# Mutating a nanobody against a Campylobacter HMA domain-containing protein

The starting design was a 121-residue nanobody, modelled with all three complementarity-determining regions (CDRs) against an HMA domain-containing protein from Campylobacter.

Target sequence: MTKFKVANIHCENCANTIKNALGDEYGEIKVDMSAEPKIVSVNLDGKDEAKFKEELDDLGFSVIEKI

Starting nanobody: QLQLVETGGGLVKPGGSLRLSCVVSGFDGYIAYLAWVRQAPGKELEWVSSIRIDRGTTYYEDSVKGRFTISTDNAKNTLYLQMSSLKPEDTAVYYCARELRVRRRAIYDHWGQGTQVTVSS

Co-folded model of the target and the binder:
Amino acid sequence: MTKFKVANIHCENCANTIKNALGDEYGEIKVDMSAEPKIVSVNLDGKDEAKFKEELDDLGFSVIEKI
Amino acid sequence: QLQLVETGGGLVKPGGSLRLSCVVSGFDGYIAYLAWVRQAPGKELEWVSSIRIDRGTTYYEDSVKGRFTISTDNAKNTLYLQMSSLKPEDTAVYYCARELRVRRRAIYDHWGQGTQVTVSS
């Protein structure tokens, strides 16, 4: 899985927003709420990573760095 | 739960001004965008303006550019729409909404009750 540190994830409603908005295209998205900044994990095999990051940013959850 | 409460609507003559307010409360999460969306009598919902809160970036429908200004006061959890040079075609119920941007489309998942703006001679 590809992992990103992501800004502005404050609670489970934020995590659910990401999963509900992007899950149709990207499949299962995991959010590690115990990390700070929070960590988003997704399988991007065969998918556009730059597009995924742009769509996260459009939701307000900008990628800080790839891990 | 997220509550959006609009105020400031009323009757105004053409060329007049109004400021709409939307008080935001009860949200457990993150709000990236807020929007004003209006519905004129017998017409479909029309997006008016949006703001990206963390960056202050503002967006306007073409027919309101230069006349309407969207802003926020984060200390008061309040969204504003300053309307100037009002026209009869601006007559509508104005809604405050939480906007999500998904695949470059706007989705509005929380709405206020709306406030009526009537522009008439």

Nothing was measured at the bench: all structures and outcomes were computed. Residues are numbered sequentially along each chain, not by an antibody scheme.

In CDR1, Asp28 lay against target Cys11 and made a backbone hydrogen bond with target Asn13. Tyr30 nestled among the target's loop residues Asn8, His10, Gly60 and Phe61, hydrogen-bonding to Asn8. In CDR2, Arg52 and Arg55 formed salt bridges with target Asp57. In CDR3, Arg101 rested on target Asp58 and Val102 on target Ala21, while Arg104 paired with target Glu54.

## Arg103→Gly

The predicted effect of Arg103→Gly was to reduce binding relative to the starting design. Arg103, in CDR3, had only grazed target Ala21, Glu25 and Glu55, and glycine kept just a touch on Glu55. Binder Arg98 gained a hydrogen bond to target Thr17, but binder Arg101 and Val102 lost their packing, suggesting that glycine loosened the loop.

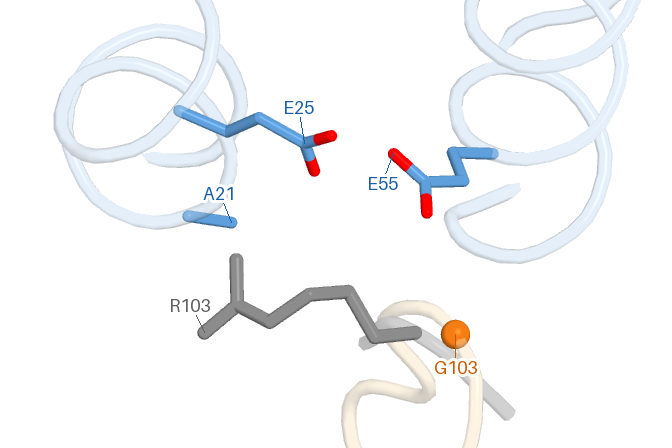
Arg103→Gly beside target Ala21, Glu25 and Glu55, with the old side chain gray, the new one orange and target residues blue. Throughout, dashed lines are the polar contacts of just the one model drawn; only those that persist from model to model count as bonds in the text.

## Asp28→Phe + Ile53→Val + Arg104→Gly

This variant was expected to bind less avidly than the running best, still the starting design. It replaced a small polar residue beside target Asn13 with a ring and removed the salt-bridge partner of target Glu54; binder Ile53 had no steady contact. No reliable pose emerged to help separate these effects.

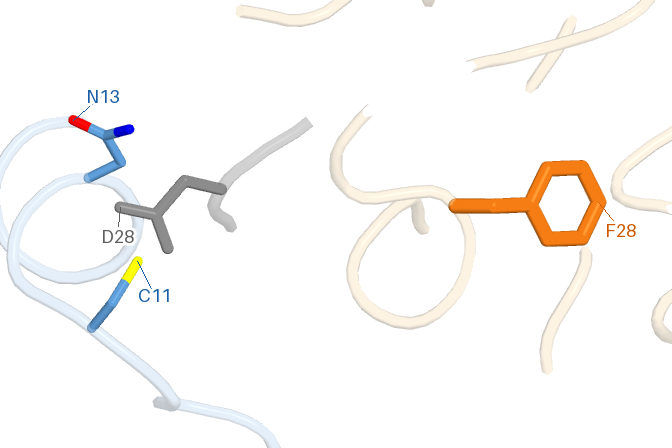
Asp28→Phe overlaid on the earlier pose, near target Cys11 and Asn13.

## Ile53→Val + Glu99→Ala + Arg104→Asp

In the model, this variant performed far worse than the running best and could not be placed with confidence. Of the replaced residues, only Arg104 had steadily engaged the target. Aspartate there may have repelled target Glu54, although the other mutations could have altered loop shape.

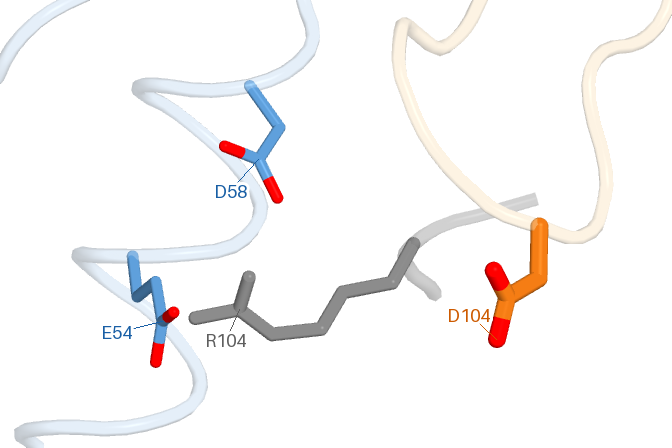
Arg104→Asp overlaid on the earlier pose, near target Glu54 and Asp58.

## Gly29→Asn + Arg101→Lys + Arg103→Phe

These mutations improved predicted binding, and the variant became the running best. Where Arg103 had skimmed the surface, Phe103 settled against target Leu22, Glu25, Tyr26 and Glu55, with a backbone hydrogen bond to Glu55. Its ring plausibly suited the nonpolar surface offered by leucine, tyrosine and the glutamate stems on these helices.

Asn29 pressed against target Asn13, which glycine had only brushed, and binder Asp28 gained another hydrogen bond to that residue. Lys101 kept the contact with target Asp58. No single mutation could be credited.

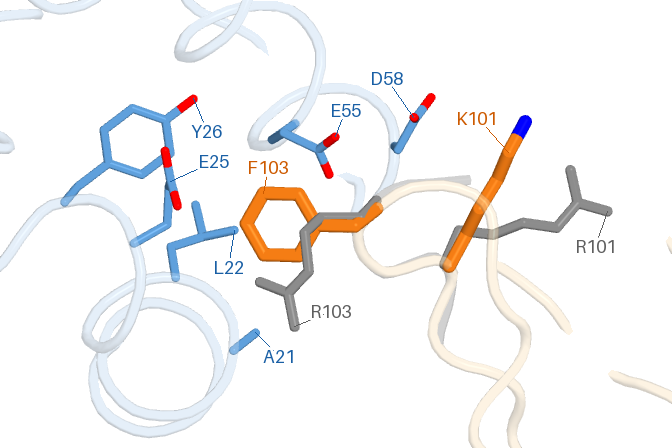
Arg103→Phe and Arg101→Lys with target Ala21, Leu22, Glu25, Tyr26, Glu55 and Asp58.

## Tyr30→Gln

The Tyr30→Gln variant was predicted to bind far less avidly than the running best, and its placement was uncertain. Tyrosine had spanned two target loops, at Asn8 and His10 and at Gly60 and Phe61. Glutamine can also hydrogen-bond, but probably could not replace the ring's reach and broad, flat surface.

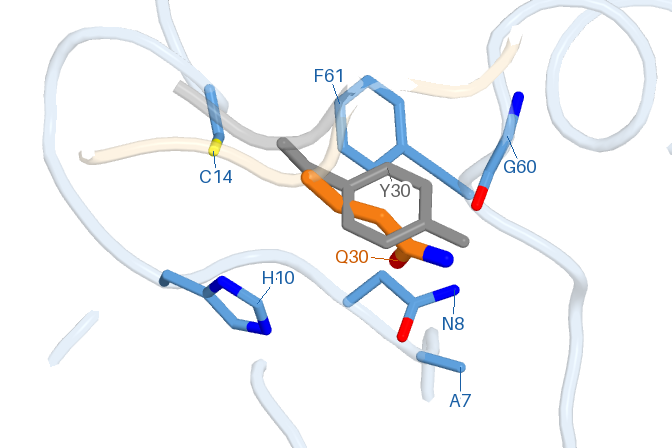
Tyr30→Gln overlaid on the earlier pose, among target Asn8, His10, Gly60 and Phe61.

## Thr57→Asn + Lys101→Arg

This variant performed better than the running best in the prediction, and both mutations were carried forward. Binder position 57, in CDR2, had no steady contact before or after. Arg101 only brushed target Glu55, Asp58 and Leu59, whereas lysine had packed against Asp58, and binder Asn29 eased off target Asn13. The contacts did not explain the gain.

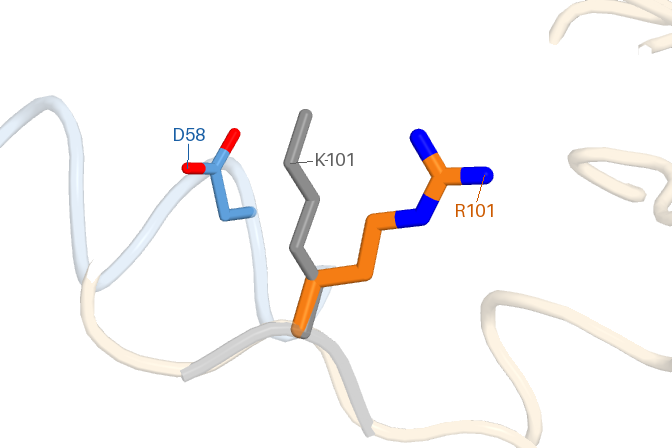
Lys101→Arg beside target Asp58.

## Asp28→Glu + Tyr30→Arg + Val102→Asp

The computed effect was a large drop in binding from the running best, with no dependable pose. The mutations lengthened the hydrogen-bonding partner of target Asn13, removed the ring between the target's loops, and put a charge where valine had met target Ala21. Any of these could have disrupted the fit.

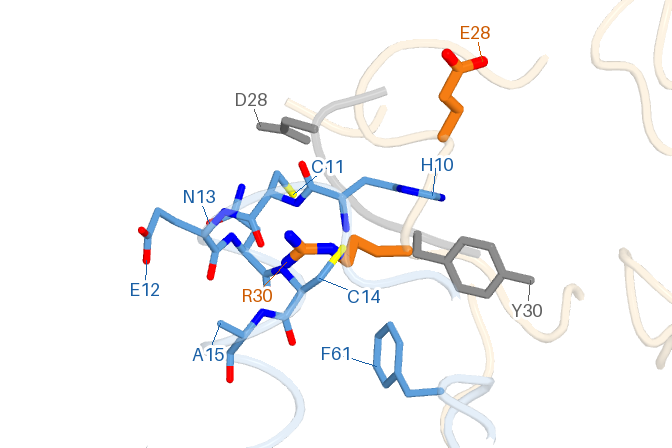
Tyr30→Arg and Asp28→Glu overlaid on the earlier pose, near target His10, Cys11, Asn13 and Phe61.

## Arg52→Tyr + Asp54→Gly + Phe103→Leu

This variant was expected to bind much less avidly than the running best and had no convincing placement. Tyrosine could not reproduce Arg52's salt bridge to target Asp57, and leucine offered less surface than Phe103 to the patch around target Tyr26. Binder Asp54 had no steady contact, though glycine might have made CDR2 more flexible.

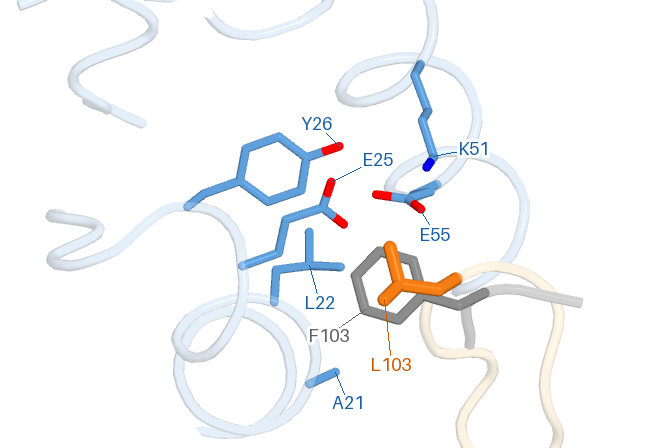
Phe103→Leu with target Leu22, Glu25, Tyr26 and Glu55.

## Asp28→Gln + Ala32→Thr

Against the target, this variant was modelled to perform far worse than the running best, with its pose unresolved. Asp28 had hydrogen-bonded to target Asn13, while Ala32, also in CDR1, had lightly touched target Leu59 and Gly60. Glutamine may have been too long for the first site, or branched threonine too bulky for the second.

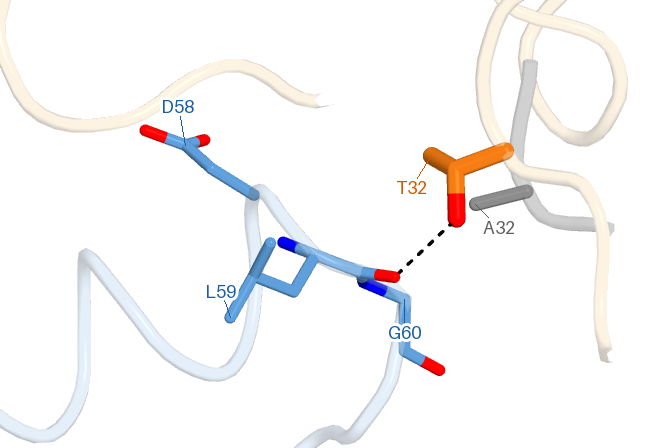
Ala32→Thr beside target Asp58, Leu59 and Gly60.

## Asn29→Gly + Phe103→Arg + Arg104→Asp

These mutations sharply reduced predicted binding relative to the running best. Arg103 formed salt bridges with target Asp24, Glu25 and Glu55 but gave up the packing on target Leu22 and Tyr26. Asp104 made no steady contact, and position 29 remained peripheral. Binder Asp28 gained packing on target Cys11 but lost a hydrogen bond to Asn13, and binder Tyr30 lost its bond to target Asn8. The new charge pairs apparently could not offset these combined losses.

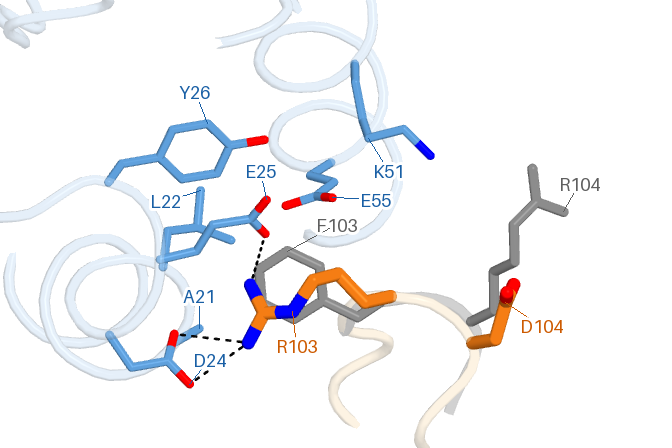
Phe103→Arg and Arg104→Asp with target Leu22, Asp24, Glu25, Tyr26, Lys51 and Glu55.

## Arg104→Gly

The Arg104→Gly variant was predicted to bind more avidly than the running best and replaced it. Arginine had paired with target Glu54 but also lay near the like-charged target Lys51. Glycine merely grazed target Glu55. Relief of repulsion, or backbone freedom next to binder Phe103, may have outweighed the lost salt bridge. The same mutation had appeared in an earlier, poorer variant, where its companions or the different background may have masked its value.

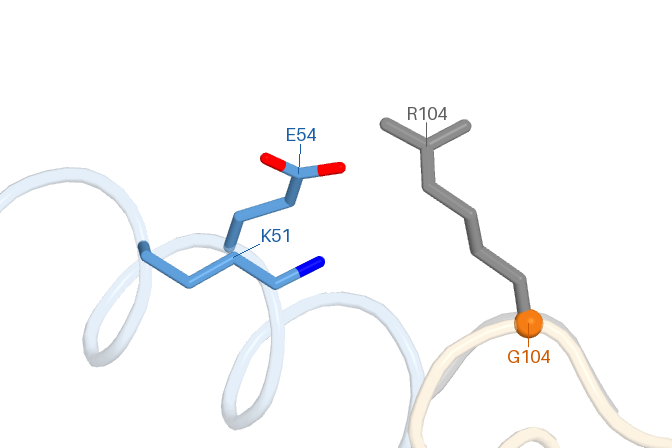
Arg104→Gly beside target Lys51 and Glu54.

## Asp28→Thr

In the model, the Asp28→Thr variant performed worse than the running best. Threonine still hydrogen-bonded to target Asn13, but the backbone hydrogen bond disappeared. Its branched side chain may have shifted CDR1 out of the geometry that aspartate allowed.

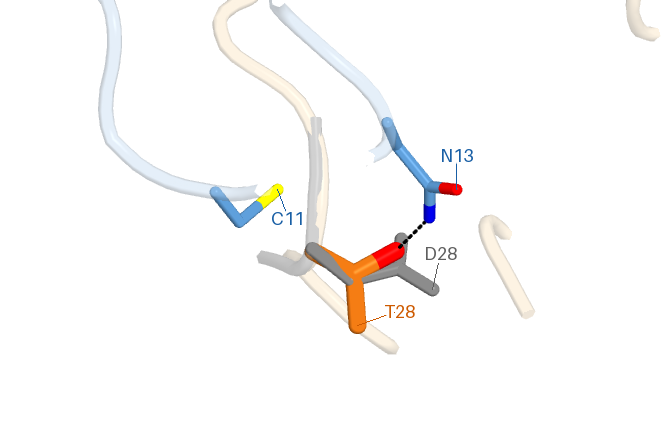
Asp28→Thr beside target Cys11 and Asn13.

## Asn29→Leu + Tyr30→Phe + Leu100→Ile

Relative to the running best, these mutations greatly weakened computed binding. Leu29 covered target Cys14 as well as Asn13, while binder Asp28 traded its hydrogen bonds to Asn13 for packing on target Cys11. Phe30 retained the ring contacts but, lacking a hydroxyl, lost the bond to target Asn8. In CDR3, Ile100 kept leucine's contact with target Leu59 but lost target Thr17. Extra nonpolar contact seemed a poor substitute for CDR1's hydrogen bonds, though no mutation was isolated.

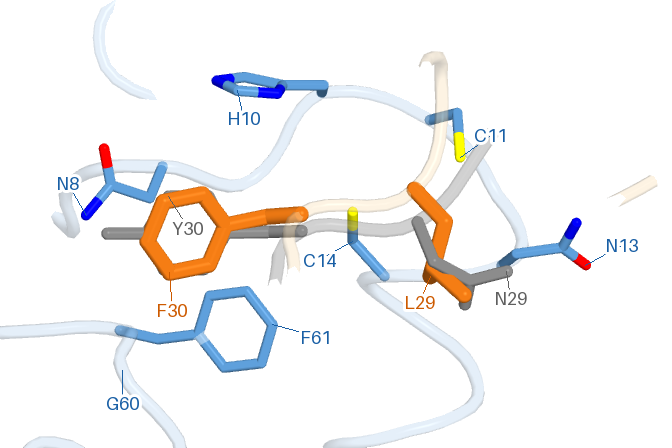
Tyr30→Phe and Asn29→Leu with target Asn8, His10, Asn13, Cys14, Gly60 and Phe61.

## Arg52→Phe + Arg55→Tyr + Arg101→Met

This variant was expected to bind far less avidly than the running best and yielded no trustworthy pose. In the running best, Arg52 hydrogen-bonded to the backbone of target Asp57, Arg55 paired with its carboxylate, and Arg101 lay against target Asp58. Neutralizing all three probably spoiled the match to this acidic stretch of helix.

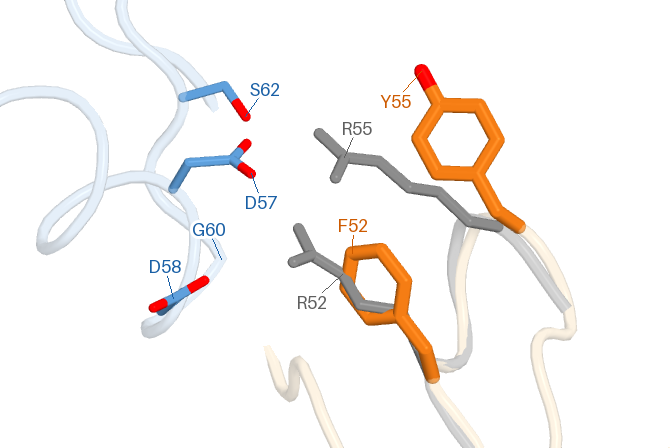
Arg52→Phe and Arg55→Tyr overlaid on the earlier pose, near target Asp57, Asp58, Gly60 and Ser62.

## Asp28→Tyr + Ala32→Tyr

The double-tyrosine variant was predicted to perform much worse than the running best, and its orientation was unclear. Large rings replaced the compact partner of target Asn13 and the methyl group beside target Leu59 and Gly60. Lost hydrogen bonds and crowding were both plausible causes.

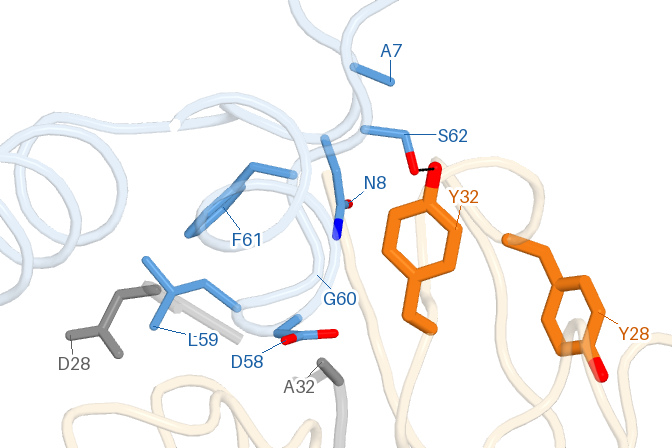
Ala32→Tyr and Asp28→Tyr with target Asn8, Asp58, Leu59, Gly60 and Phe61.

## Arg52→His + Leu100→Phe

This pair lowered predicted binding steeply from the running best and left no reliable pose. Histidine may have been too short to reach the backbone of target Asp57, while phenylalanine may have overfilled leucine's place between target Thr17 and Leu59.

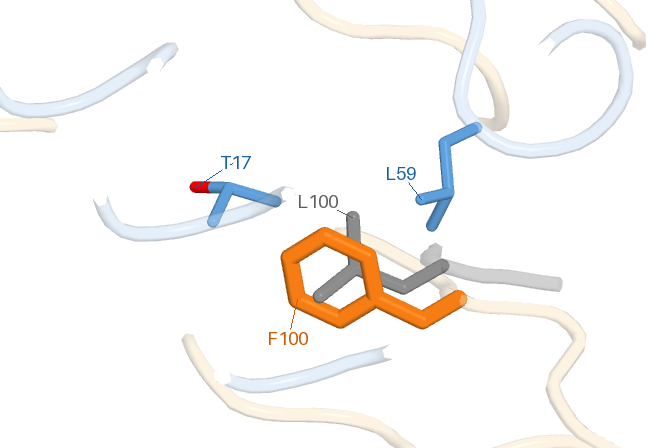
Leu100→Phe beside target Thr17 and Leu59.

## Asn29→Gln + Arg52→Lys + Gly104→Glu

This variant was modelled to bind far less avidly than the running best, without a clear placement. Glutamine lengthened the residue against target Asn13, and lysine kept the charge near target Asp57 but not arginine's hydrogen-bonding geometry. Glutamate added a potentially repulsive charge near target Glu55. Their separate costs remained unknown.

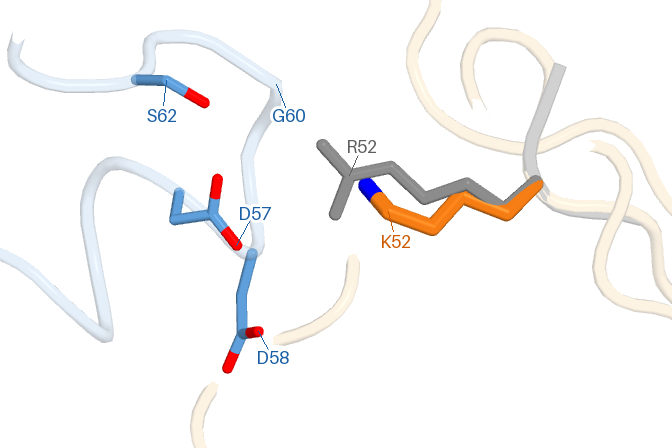
Arg52→Lys overlaid on the earlier pose, near target Asp57, Asp58, Gly60 and Ser62.

## Ala32→Leu + Gly104→Asn

In the prediction, this variant performed far worse than the running best and could not be confidently positioned. Ala32 had only skimmed target Leu59 and Gly60, as Gly104 had target Glu55. Because position 104 had earlier accommodated arginine, crowding at position 32 seemed the likelier cause, though it was never tested alone.

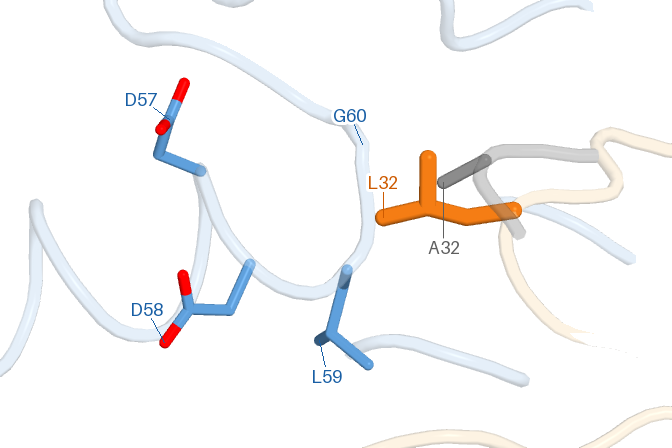
Ala32→Leu with target Asp57, Asp58, Leu59 and Gly60.

## Asp28→Gly + Tyr30→Ser + Phe103→Leu

These mutations greatly reduced computed binding relative to the running best, and no credible pose remained. They removed the side chain beside target Asn13, the ring against target His10 and Phe61, and the ring against target Leu22 and Tyr26. The smaller replacements probably left both aromatic sites underfilled.

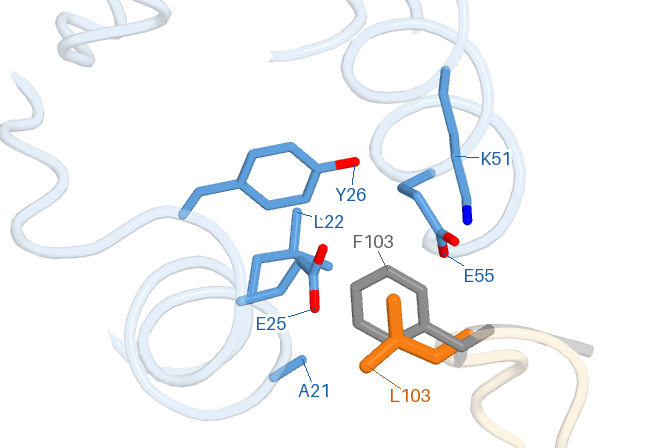
Phe103→Leu among target Ala21, Leu22, Glu25, Tyr26 and Glu55.

## Gly29→Asn + Thr57→Asn + Arg103→Phe + Arg104→Gly

The best design overall carried these four net mutations, position 101 having returned to arginine. Its predicted binding was far better than that of the starting design, although confidence in the modelled interface was only moderate.

Final nanobody: QLQLVETGGGLVKPGGSLRLSCVVSGFDNYIAYLAWVRQAPGKELEWVSSIRIDRGNTYYEDSVKGRFTISTDNAKNTLYLQMSSLKPEDTAVYYCARELRVFGRAIYDHWGQGTQVTVSS

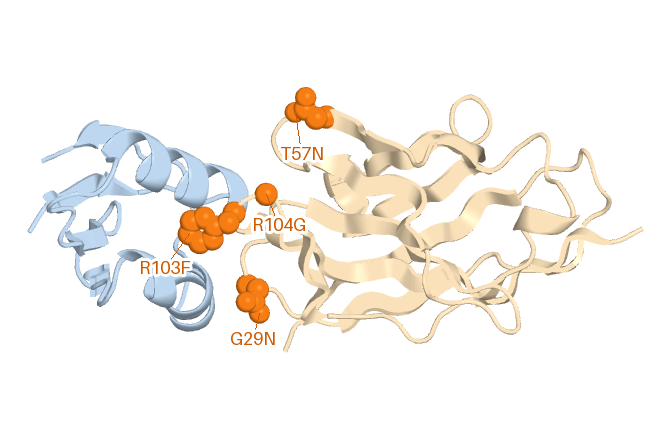
The whole final complex, with the target pale blue, the binder pale orange and side chains that differ from the start as orange spheres.

## What this target wants from a binder

The predictions favored two aromatic anchors: Tyr30 between the target's loops, hydrogen-bonded to Asn8, and Phe103 against target Leu22, Glu25, Tyr26 and Glu55. They also favored compact polar Asp28 and Asn29 at target Asn13, arginines at binder positions 52, 55 and 101 facing target Asp57 and Asp58, and aliphatic Leu100 and Val102 over target Thr17, Leu59 and Ala21. Glycine was preferred to arginine at binder position 104, despite the lost salt bridge.

Single mutations supported Asp28, Tyr30 and Gly104 directly; the other preferences rested on contacts and combined mutations. The predictions argued against shrinking the aromatic anchors, sacrificing CDR1's hydrogen bonds or replacing the arginines at the acidic helix. More tentatively, they disfavored enlarging binder Ala32 or placing acidic side chains at binder positions 102 and 104.